Swapping residues in a minibinder against a Glaciimonas HPt domain

The target is an HPt (histidine-containing phosphotransfer) domain-containing protein from Glaciimonas.

Target sequence: MNQANSYIYIDPLVLFNATGGDIESFRSLSHTFLEIAPPMFERLKTAILVGDAKLIGREIHSFRGTTALVGAIQLTSSLVELEQLVQDQGVSYLAQHIGKLWLLFCLVTQEVKDSIMYFQGDLG

Starting binder: MKSFIELLKYLEDEGAFKDLSPESIKIIEKLIKEIKKAGDKKDDKKSRKIARKGLKYILKAFAN

A model of the two together, with the target as the first chain:
């Protein structure tokens, strides 16, 4: 993949275009994602481990909104599937998905960091 | 600012706003109206300012 299409786990153009192509806004909002998303993941993980279906649902909805903003299609899709699993099967089998969710989240986070560097660039 | 409006509609359709407070929802609705007005007047600077503040608000709301 070239530099414009080197992102596998995010699509930074989702947020960039939503800002109207404003580099400063894109960078600031991407930093906000890096600030808020790790605690959101931990809340979801905790909800899964304690087996609280209502709390799991709330944390999935909020986390999906956040992951969609950075264009993290794979992670967002995994959260949609997790929500469906809660509805179809209940909470008993969710813990086994935490590891995959964590891996995807780490990859997303790294690519957001990379995108901040790219949009910050060598503009002088 | 079509991309901003489309993103917010996508988030709404996917249920991302489902657990937000009524106050947050009213603020989001107001942001959409304001960005449409700025777009109708072709005021790109105001549109970007609204989008920046609105997206920051939405991210913080999701974190709550």
């Amino acid at each position: 993949m070239n530099q414009a299409n080197s992102y596998i786990y995010i699509d930074p153009l989702v947020l960039f275009n939503a800002t109207g192509g404003d580099i400063e806004s894109f960078r600031s909002l991407s930093h906000t994602f890096l600030e808020i998303a790790p605690p959101m993941f931990e809340r979801l993980k905790t909800a899964i481990l304690v087996g609280d279906a209502k709390l799991i649902g709330r944390e999935i909805h909020s986390f999906r909104g956040t992951t969609a903003l950075v264009g993290a299609i794979q992670l967002t899709s995994s959260l949609v599937e997790l929500e469906q699993l809660v509805q179809d099967q209940g909470v008993s089998y969710l813990a086994q998905h935490i590891g995959k969710l964590w891996l995807l989240f780490c990859l997303v986070t790294q690519e957001v960091k990379d995108s901040i560097m790219y949009f910050q660039g060598d503009l002088g | 600012m079509k991309s901003f409006i489309e993103l917010l509609k996508y988030l709404e359709d996917e249920g991302a706003f489902k657990d937000l407070s009524p106050e947050s929802i009213k603020i989001i609705e107001k942001l959409i109206k304001e960005i449409k007005k700025a777009g109708d007047k072709k005021d790109d600077k105001k549109s970007r300012k609204i989008a920046r503040k609105g997206l920051k608000y939405i991210l913080k709301a999701f974190a709550n």

All structures and binding changes here were predicted by computer, not measured in the lab.

Step 1 combined M1Q and A63W. The binder's Met1 lay against target Thr19 and Gly20, and its third-helix Ala63 touched target Ile36 and made a backbone hydrogen bond to Arg43. Predicted affinity fell sharply. Gln1 found no steady partner, while Trp63 kept the bond and spread over Ile36, Pro39, Met40 and Arg43. Those extra contacts don't explain the loss.

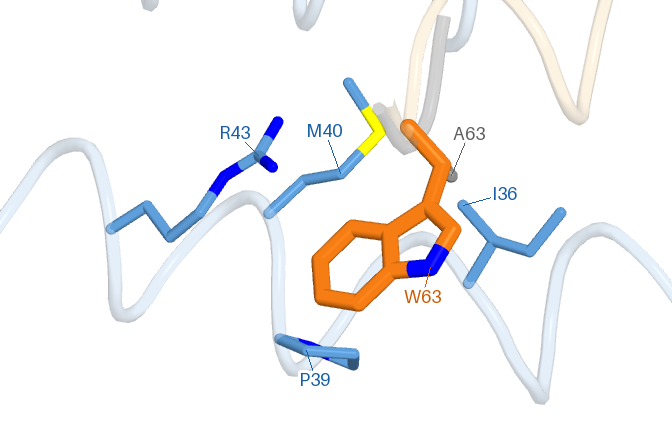
A63W beside target Ile36, Pro39, Met40 and Arg43, with the old side chain gray, the new one orange and target residues blue. Throughout, dashed lines are the polar contacts of just the one model drawn; the discussion ignores those that don't recur across predictions.

Step 2 paired M1Y with L55H, replacing Met1 and a third-helix leucine that rested on target Ala18 and Leu29. The predicted grip was far weaker than the starting design's. The binder had no reliable placement, perhaps because polar histidine suits that greasy patch poorly, though Tyr1 could have contributed.

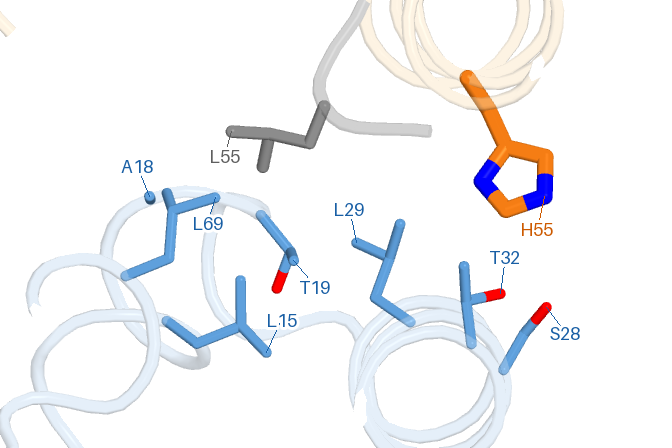
L55H overlaid on the earlier pose, near target Ala18, Thr19 and Leu29.

Step 3 tried A63M and N64E, changing the alanine on target Ile36 and the terminal asparagine that grazed target Arg43. The pair was predicted to reduce affinity. Met63 added Pro39 and Met40, while Glu64 only brushed Arg43 and Arg58. Enlarging position 63 had again brought more contact without benefit, though again alongside another swap.

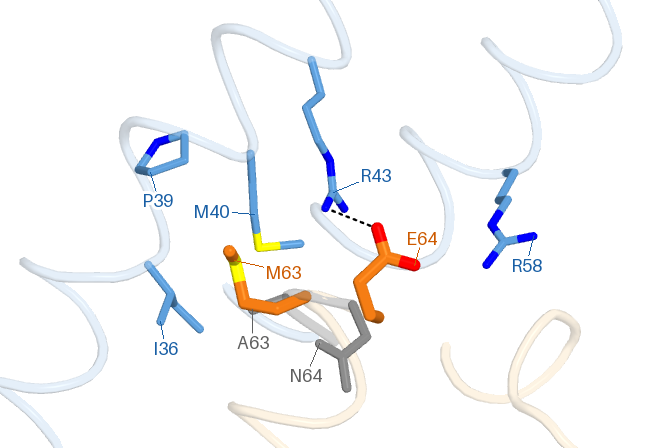
A63M and N64E near target Ile36, Pro39, Met40, Arg43 and Arg58.

Step 4 applied M1Q alone, removing the methionine on target Thr19 and Gly20. It yielded a binder predicted to be about equivalent to the running best. Gln1 made no lasting contact, so Met1's packing seemed dispensable, and the tryptophan became the likely culprit in step 1.

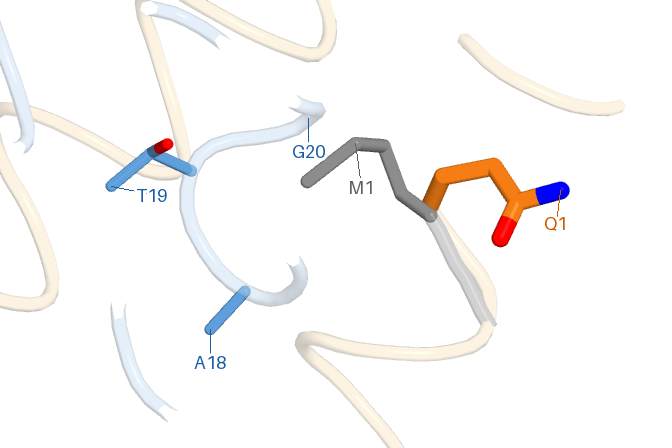
M1Q near target Ala18, Thr19 and Gly20.

Step 5 made F4S and L7A in the binder's first helix, where Phe4 skimmed target Ala18 and Leu7 sat on target Val14 and Leu69. Modelled affinity dropped steeply, and no dependable pose emerged. Shrinking two hydrophobic side chains may have weakened the interface, the binder's own core, or both.

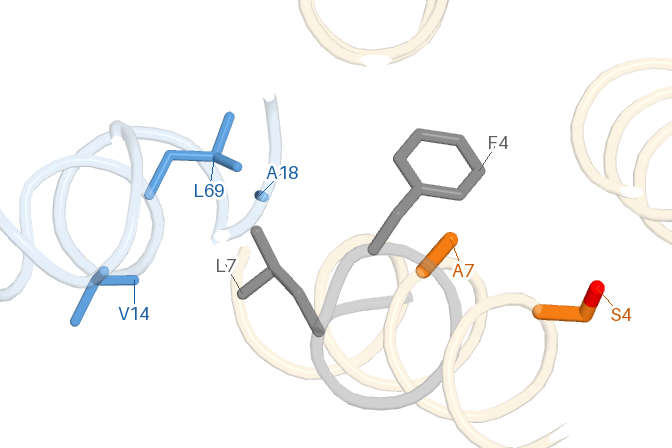
L7A and F4S overlaid on the earlier pose, near target Val14, Ala18 and Leu69.

Step 6 brought K18Q and L55V. The binder's loop residue Lys18 leaned on target His61, and Leu55 on target Ala18 and Leu29. This variant was predicted to hold the target much less firmly. Gln18 hydrogen-bonded to His61, but Val55 reached only Leu29, and binder Leu7 lost Val14. Valine may be too short here, and it also favors helices less than leucine.

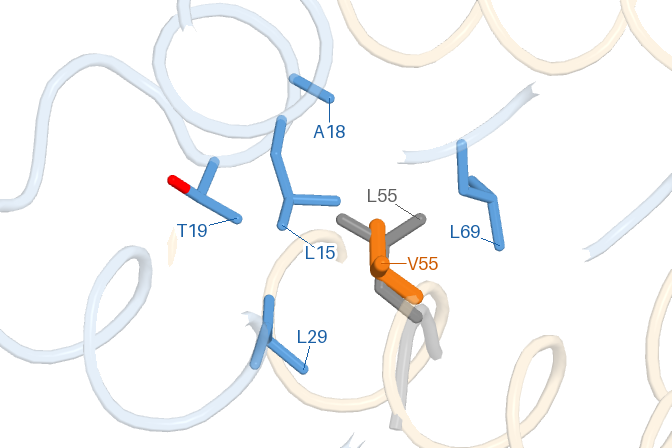
L55V near target Ala18, Thr19 and Leu29.

Step 7 was M1S, again replacing the methionine beside target Thr19 and Gly20. The prediction classed it as affinity-enhancing, and it became the running best. Like the neutral glutamine, Ser1 had no steady target contact, so the contacts don't account for the gain.

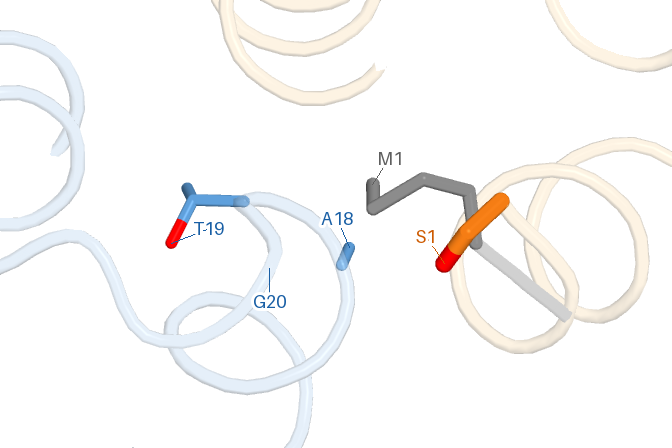
M1S near target Ala18, Thr19 and Gly20.

Step 8 combined A16F and F62L. The binder's loop residue Ala16 just reached target His61 and Gly65, and third-helix Phe62 covered target Ser62, Gly65 and Thr66. The result was a far looser predicted binder with no trustworthy pose. A ring at 16 might crowd the target helix, or leucine might cover it too thinly; this pair could not distinguish the two.

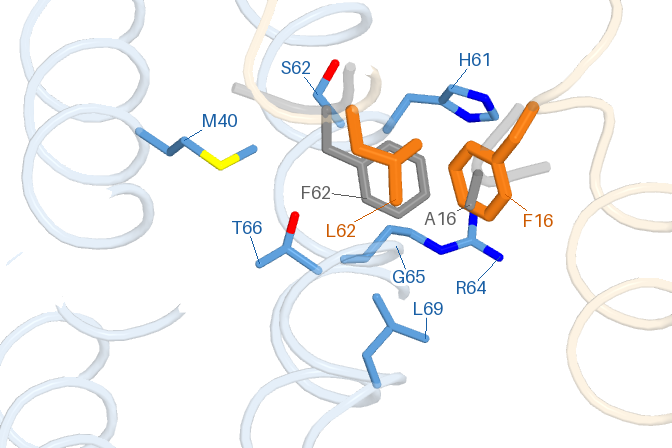
F62L and A16F near target His61, Ser62, Gly65 and Thr66.

Step 9 tried K18V and L59F. Lys18 touched target His61, while Leu59, in the binder's third helix, nestled among target Leu29, Thr32, Ile36, Thr66 and Leu69. Predicted affinity stayed about where it was, and neither swap was kept. Val18 still met His61, and Phe59 added Phe33. However, binder Leu11 lost target Gly65, and binder Glu14 lost its salt bridge to target Arg64, so gains and losses may have cancelled.

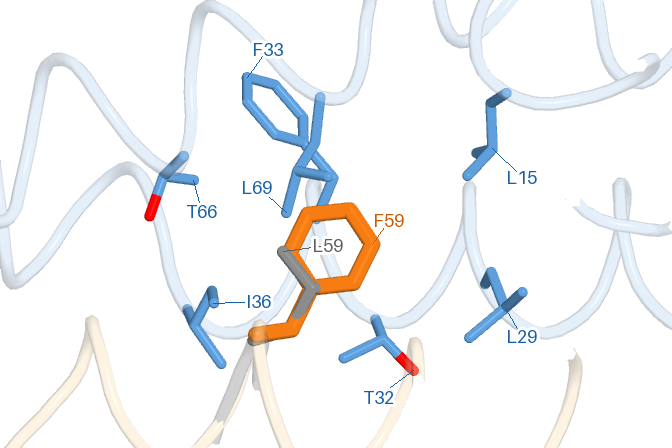
L59F among target Leu29, Thr32, Phe33, Ile36, Thr66 and Leu69.

Step 10 paired L7A with Y10F in the first helix, where Leu7 contacted target Val14 and Leu69, and Tyr10 grazed target Ala68. The computed grip was much weaker than the running best's. Phe10 settled onto Ala68, but Ala7 traded both of leucine's partners for Ala18. With step 5, this suggested that position 7 needs hydrophobic bulk, although L7A was never tested alone.

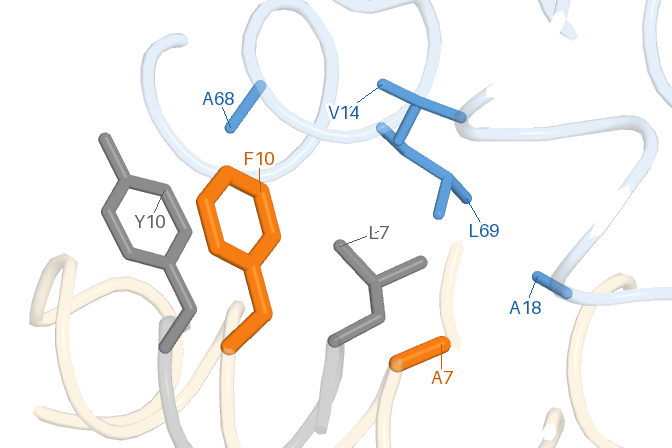
L7A and Y10F near target Val14, Ala18, Ala68 and Leu69.

Step 11 made L55M and L59F, changing the neighboring leucines that shared target Leu29. The combination was predicted to be strongly affinity-reducing. Met55 added target Leu69 and Phe59 added Leu15 and Phe33, while the same Gly65 contact and Arg64 salt bridge disappeared as in step 9. Since Phe59 was tolerated there, methionine, or crowding between the two new side chains, was the likelier problem.

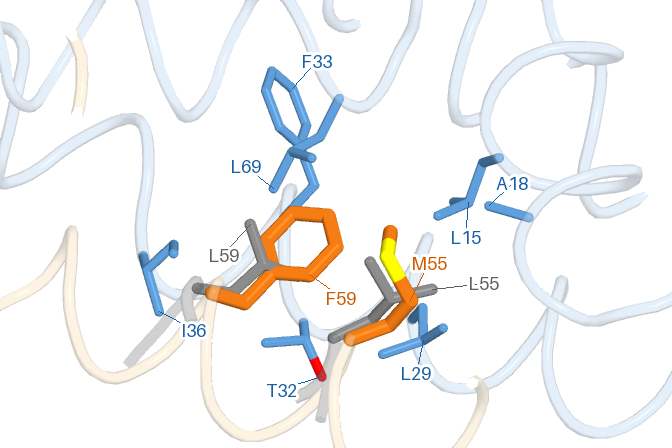
L59F and L55M near target Leu15, Ala18, Leu29, Phe33 and Leu69.

Step 12 was E14D, shortening the first-helix glutamate that held target Arg64 through a salt bridge and a backbone hydrogen bond. It gave a binder predicted to be roughly as tight as the running best, and was not adopted. Asp14 kept both interactions, suggesting that either acid can reach the arginine.

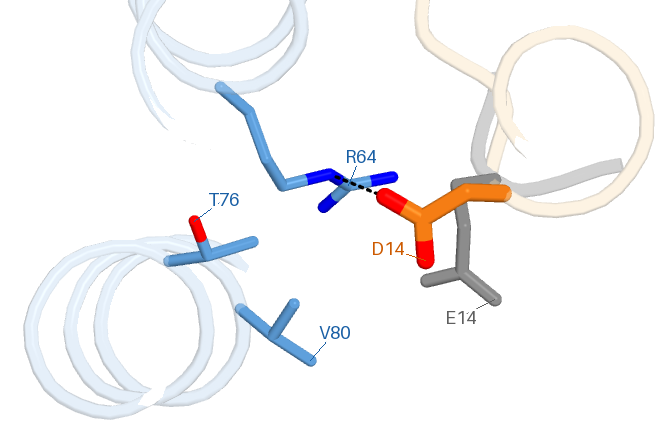
E14D beside target Arg64.

Step 13 applied L59T to the leucine set among target Leu29, Thr32, Ile36, Thr66 and Leu69. Predicted affinity plunged. The binder took a different pose, with Thr59 making no steady contact. A small, polar side chain probably could not fill this largely hydrophobic pocket, marking 59 as an anchor.

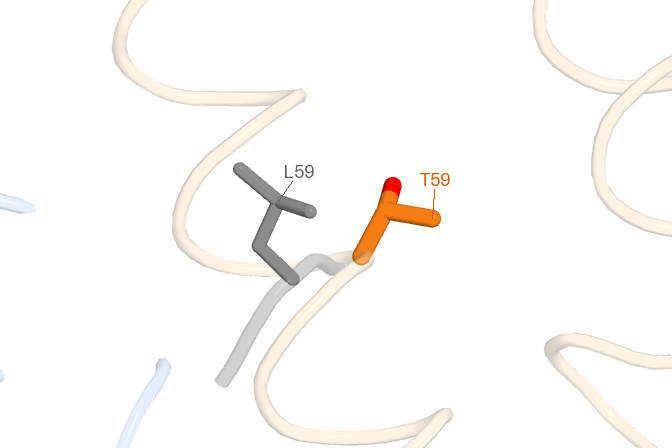
L59T with the old binder laid onto the new pose, and no target residue close enough to draw.

Step 14 was R48A, trimming a third-helix arginine that lay over target Gly20. The modelled grip was weaker than the running best's. Ala48 only skimmed Thr19, Asp22 and Ser25, while binder Leu55 lost Ala18 and Leu59 lost Leu29. The long arginine may help seat this helix, and its charge may suit the nearby target Asp22.

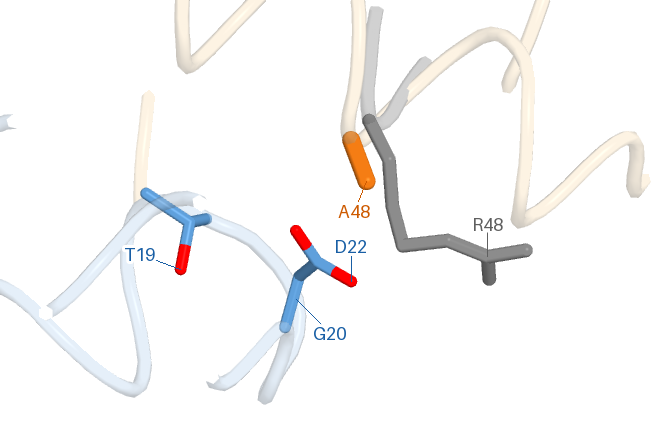
R48A near target Thr19, Gly20 and Asp22.

Step 15 combined L55T and K56G, at two binder residues that both rested on target Leu29. The prediction was a severe loss of affinity, with no convincing pose. Threonine offers less hydrophobic surface and glycine tends to destabilize helices, so either could have been responsible.

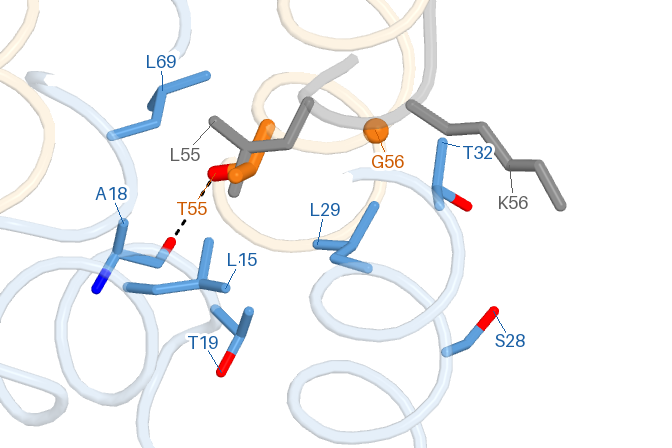
L55T and K56G overlaid on the earlier pose, near target Ala18, Ser28, Leu29 and Thr32.

Step 16 paired D19H with F62L. The binder's loop residue Asp19 touched target Arg58 and hydrogen-bonded to His61, and Phe62 spanned target Ser62, Gly65 and Thr66. This yielded a tighter predicted binder, the new running best. His19 kept aspartate's contacts and also packed against His61, while Leu62 touched only Gly65. The added ring contact may have helped, but neither swap was isolated. Leucine's acceptance here cast suspicion on Phe16 in step 8.

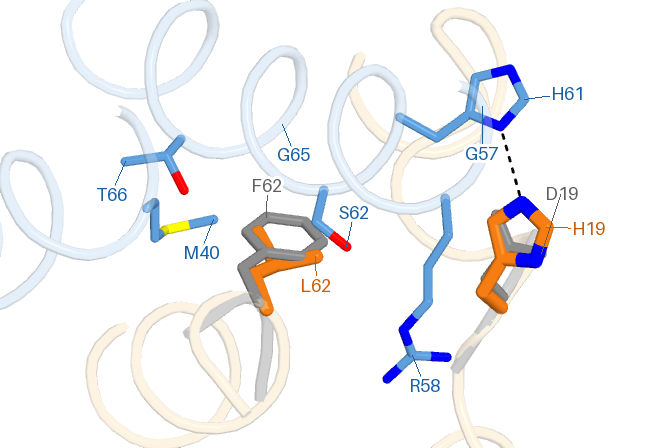
F62L and D19H near target Arg58, His61, Ser62, Gly65 and Thr66.

Step 17 tried E14S and L59K. Binder Glu14 paired with target Arg64, and Leu59 now contacted target Thr32, Ile36 and Leu69. Computed affinity fell a long way, and the placement became unreliable. Removing a salt bridge while pushing a charge toward a greasy pocket offered two plausible causes.

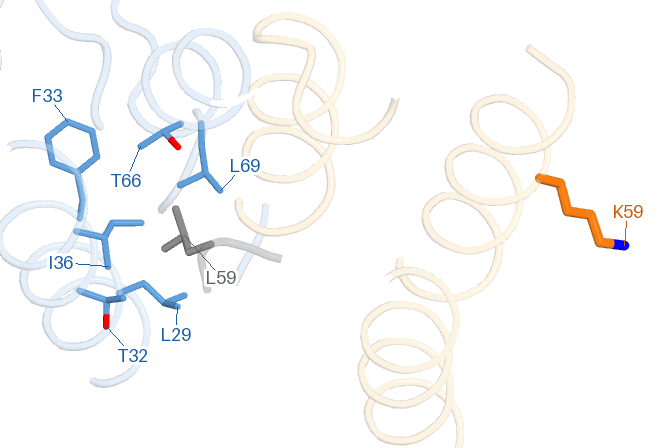
L59K overlaid on the earlier pose, near target Thr32, Ile36 and Leu69.

Step 18 made L55V and K56R. Leu55 sat on target Ala18 and Leu29, while Lys56 now only brushed target Leu29 and Thr32. The variant was predicted to grip less firmly than the running best. Arg56 packed on Leu29 and hydrogen-bonded to Ser28 and Thr32, but Val55 again missed Ala18. The new bonds apparently could not make up for the shorter side chain.

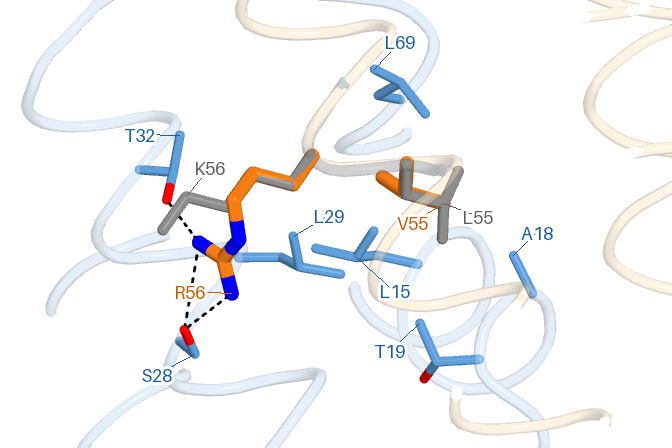
L55V and K56R near target Ala18, Ser28, Leu29 and Thr32.

Step 19 combined I35H and L59F. Ile35, in the binder's second helix, had no steady target contact, and Leu59 touched target Thr32, Ile36 and Leu69. The pair was predicted to enhance affinity and was kept. His35 stayed off the interface, while Phe59 extended to Leu15, Leu29, Phe33 and Thr66, this time without costing the Arg64 salt bridge. Fuller packing is a plausible explanation, though His35 may have contributed indirectly, and Phe59 had brought no gain in steps 9 and 11.

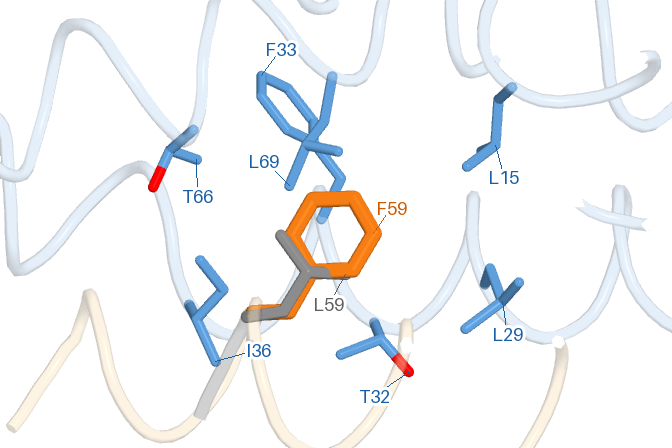
L59F among target Leu15, Leu29, Thr32, Phe33, Ile36, Thr66 and Leu69.

That design was the overall best, carrying M1S, D19H, I35H, L59F and F62L. It had a confidently modelled interface and was predicted to bind far better than the start.

Final binder: SKSFIELLKYLEDEGAFKHLSPESIKIIEKLIKEHKKAGDKKDDKKSRKIARKGLKYIFKALAN

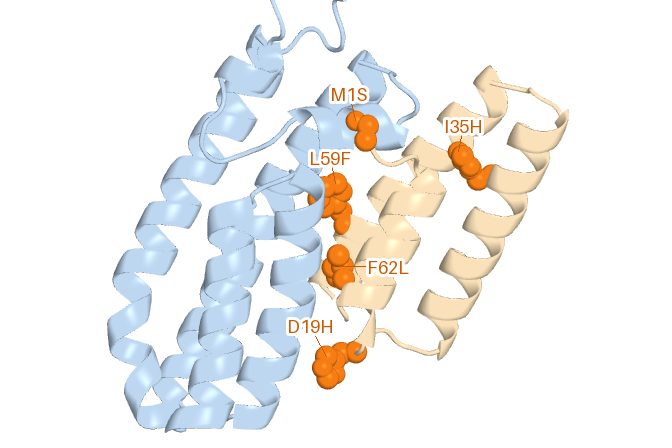
The final complex, with the target pale blue, the binder pale orange and the changed side chains as orange spheres.

For this target, the predictions favor a hydrophobic center built on binder positions 59, 55 and 7. Position 59 wants leucine or, in a suitable background, phenylalanine in the pocket around target Leu29, Phe33, Ile36 and Leu69. Leucine suits 55, against target Ala18 and Leu29, and 7, against target Val14 and Leu69. Every variant replacing either did worse, though each carried a second swap.

Around that center, the predictions favor an acid at 14 for target Arg64, arginine at 48 over target Gly20, and serine at 1, which hydrogen-bonded to target Asn17 in the final model. Histidine at 19, against target His61, did well together with leucine at 62. They argue against small polar or charged residues in the hydrophobic center, and against bulk at 63 and probably 16. Extra contacts alone were a poor guide, since several variants gained them and still lost predicted affinity.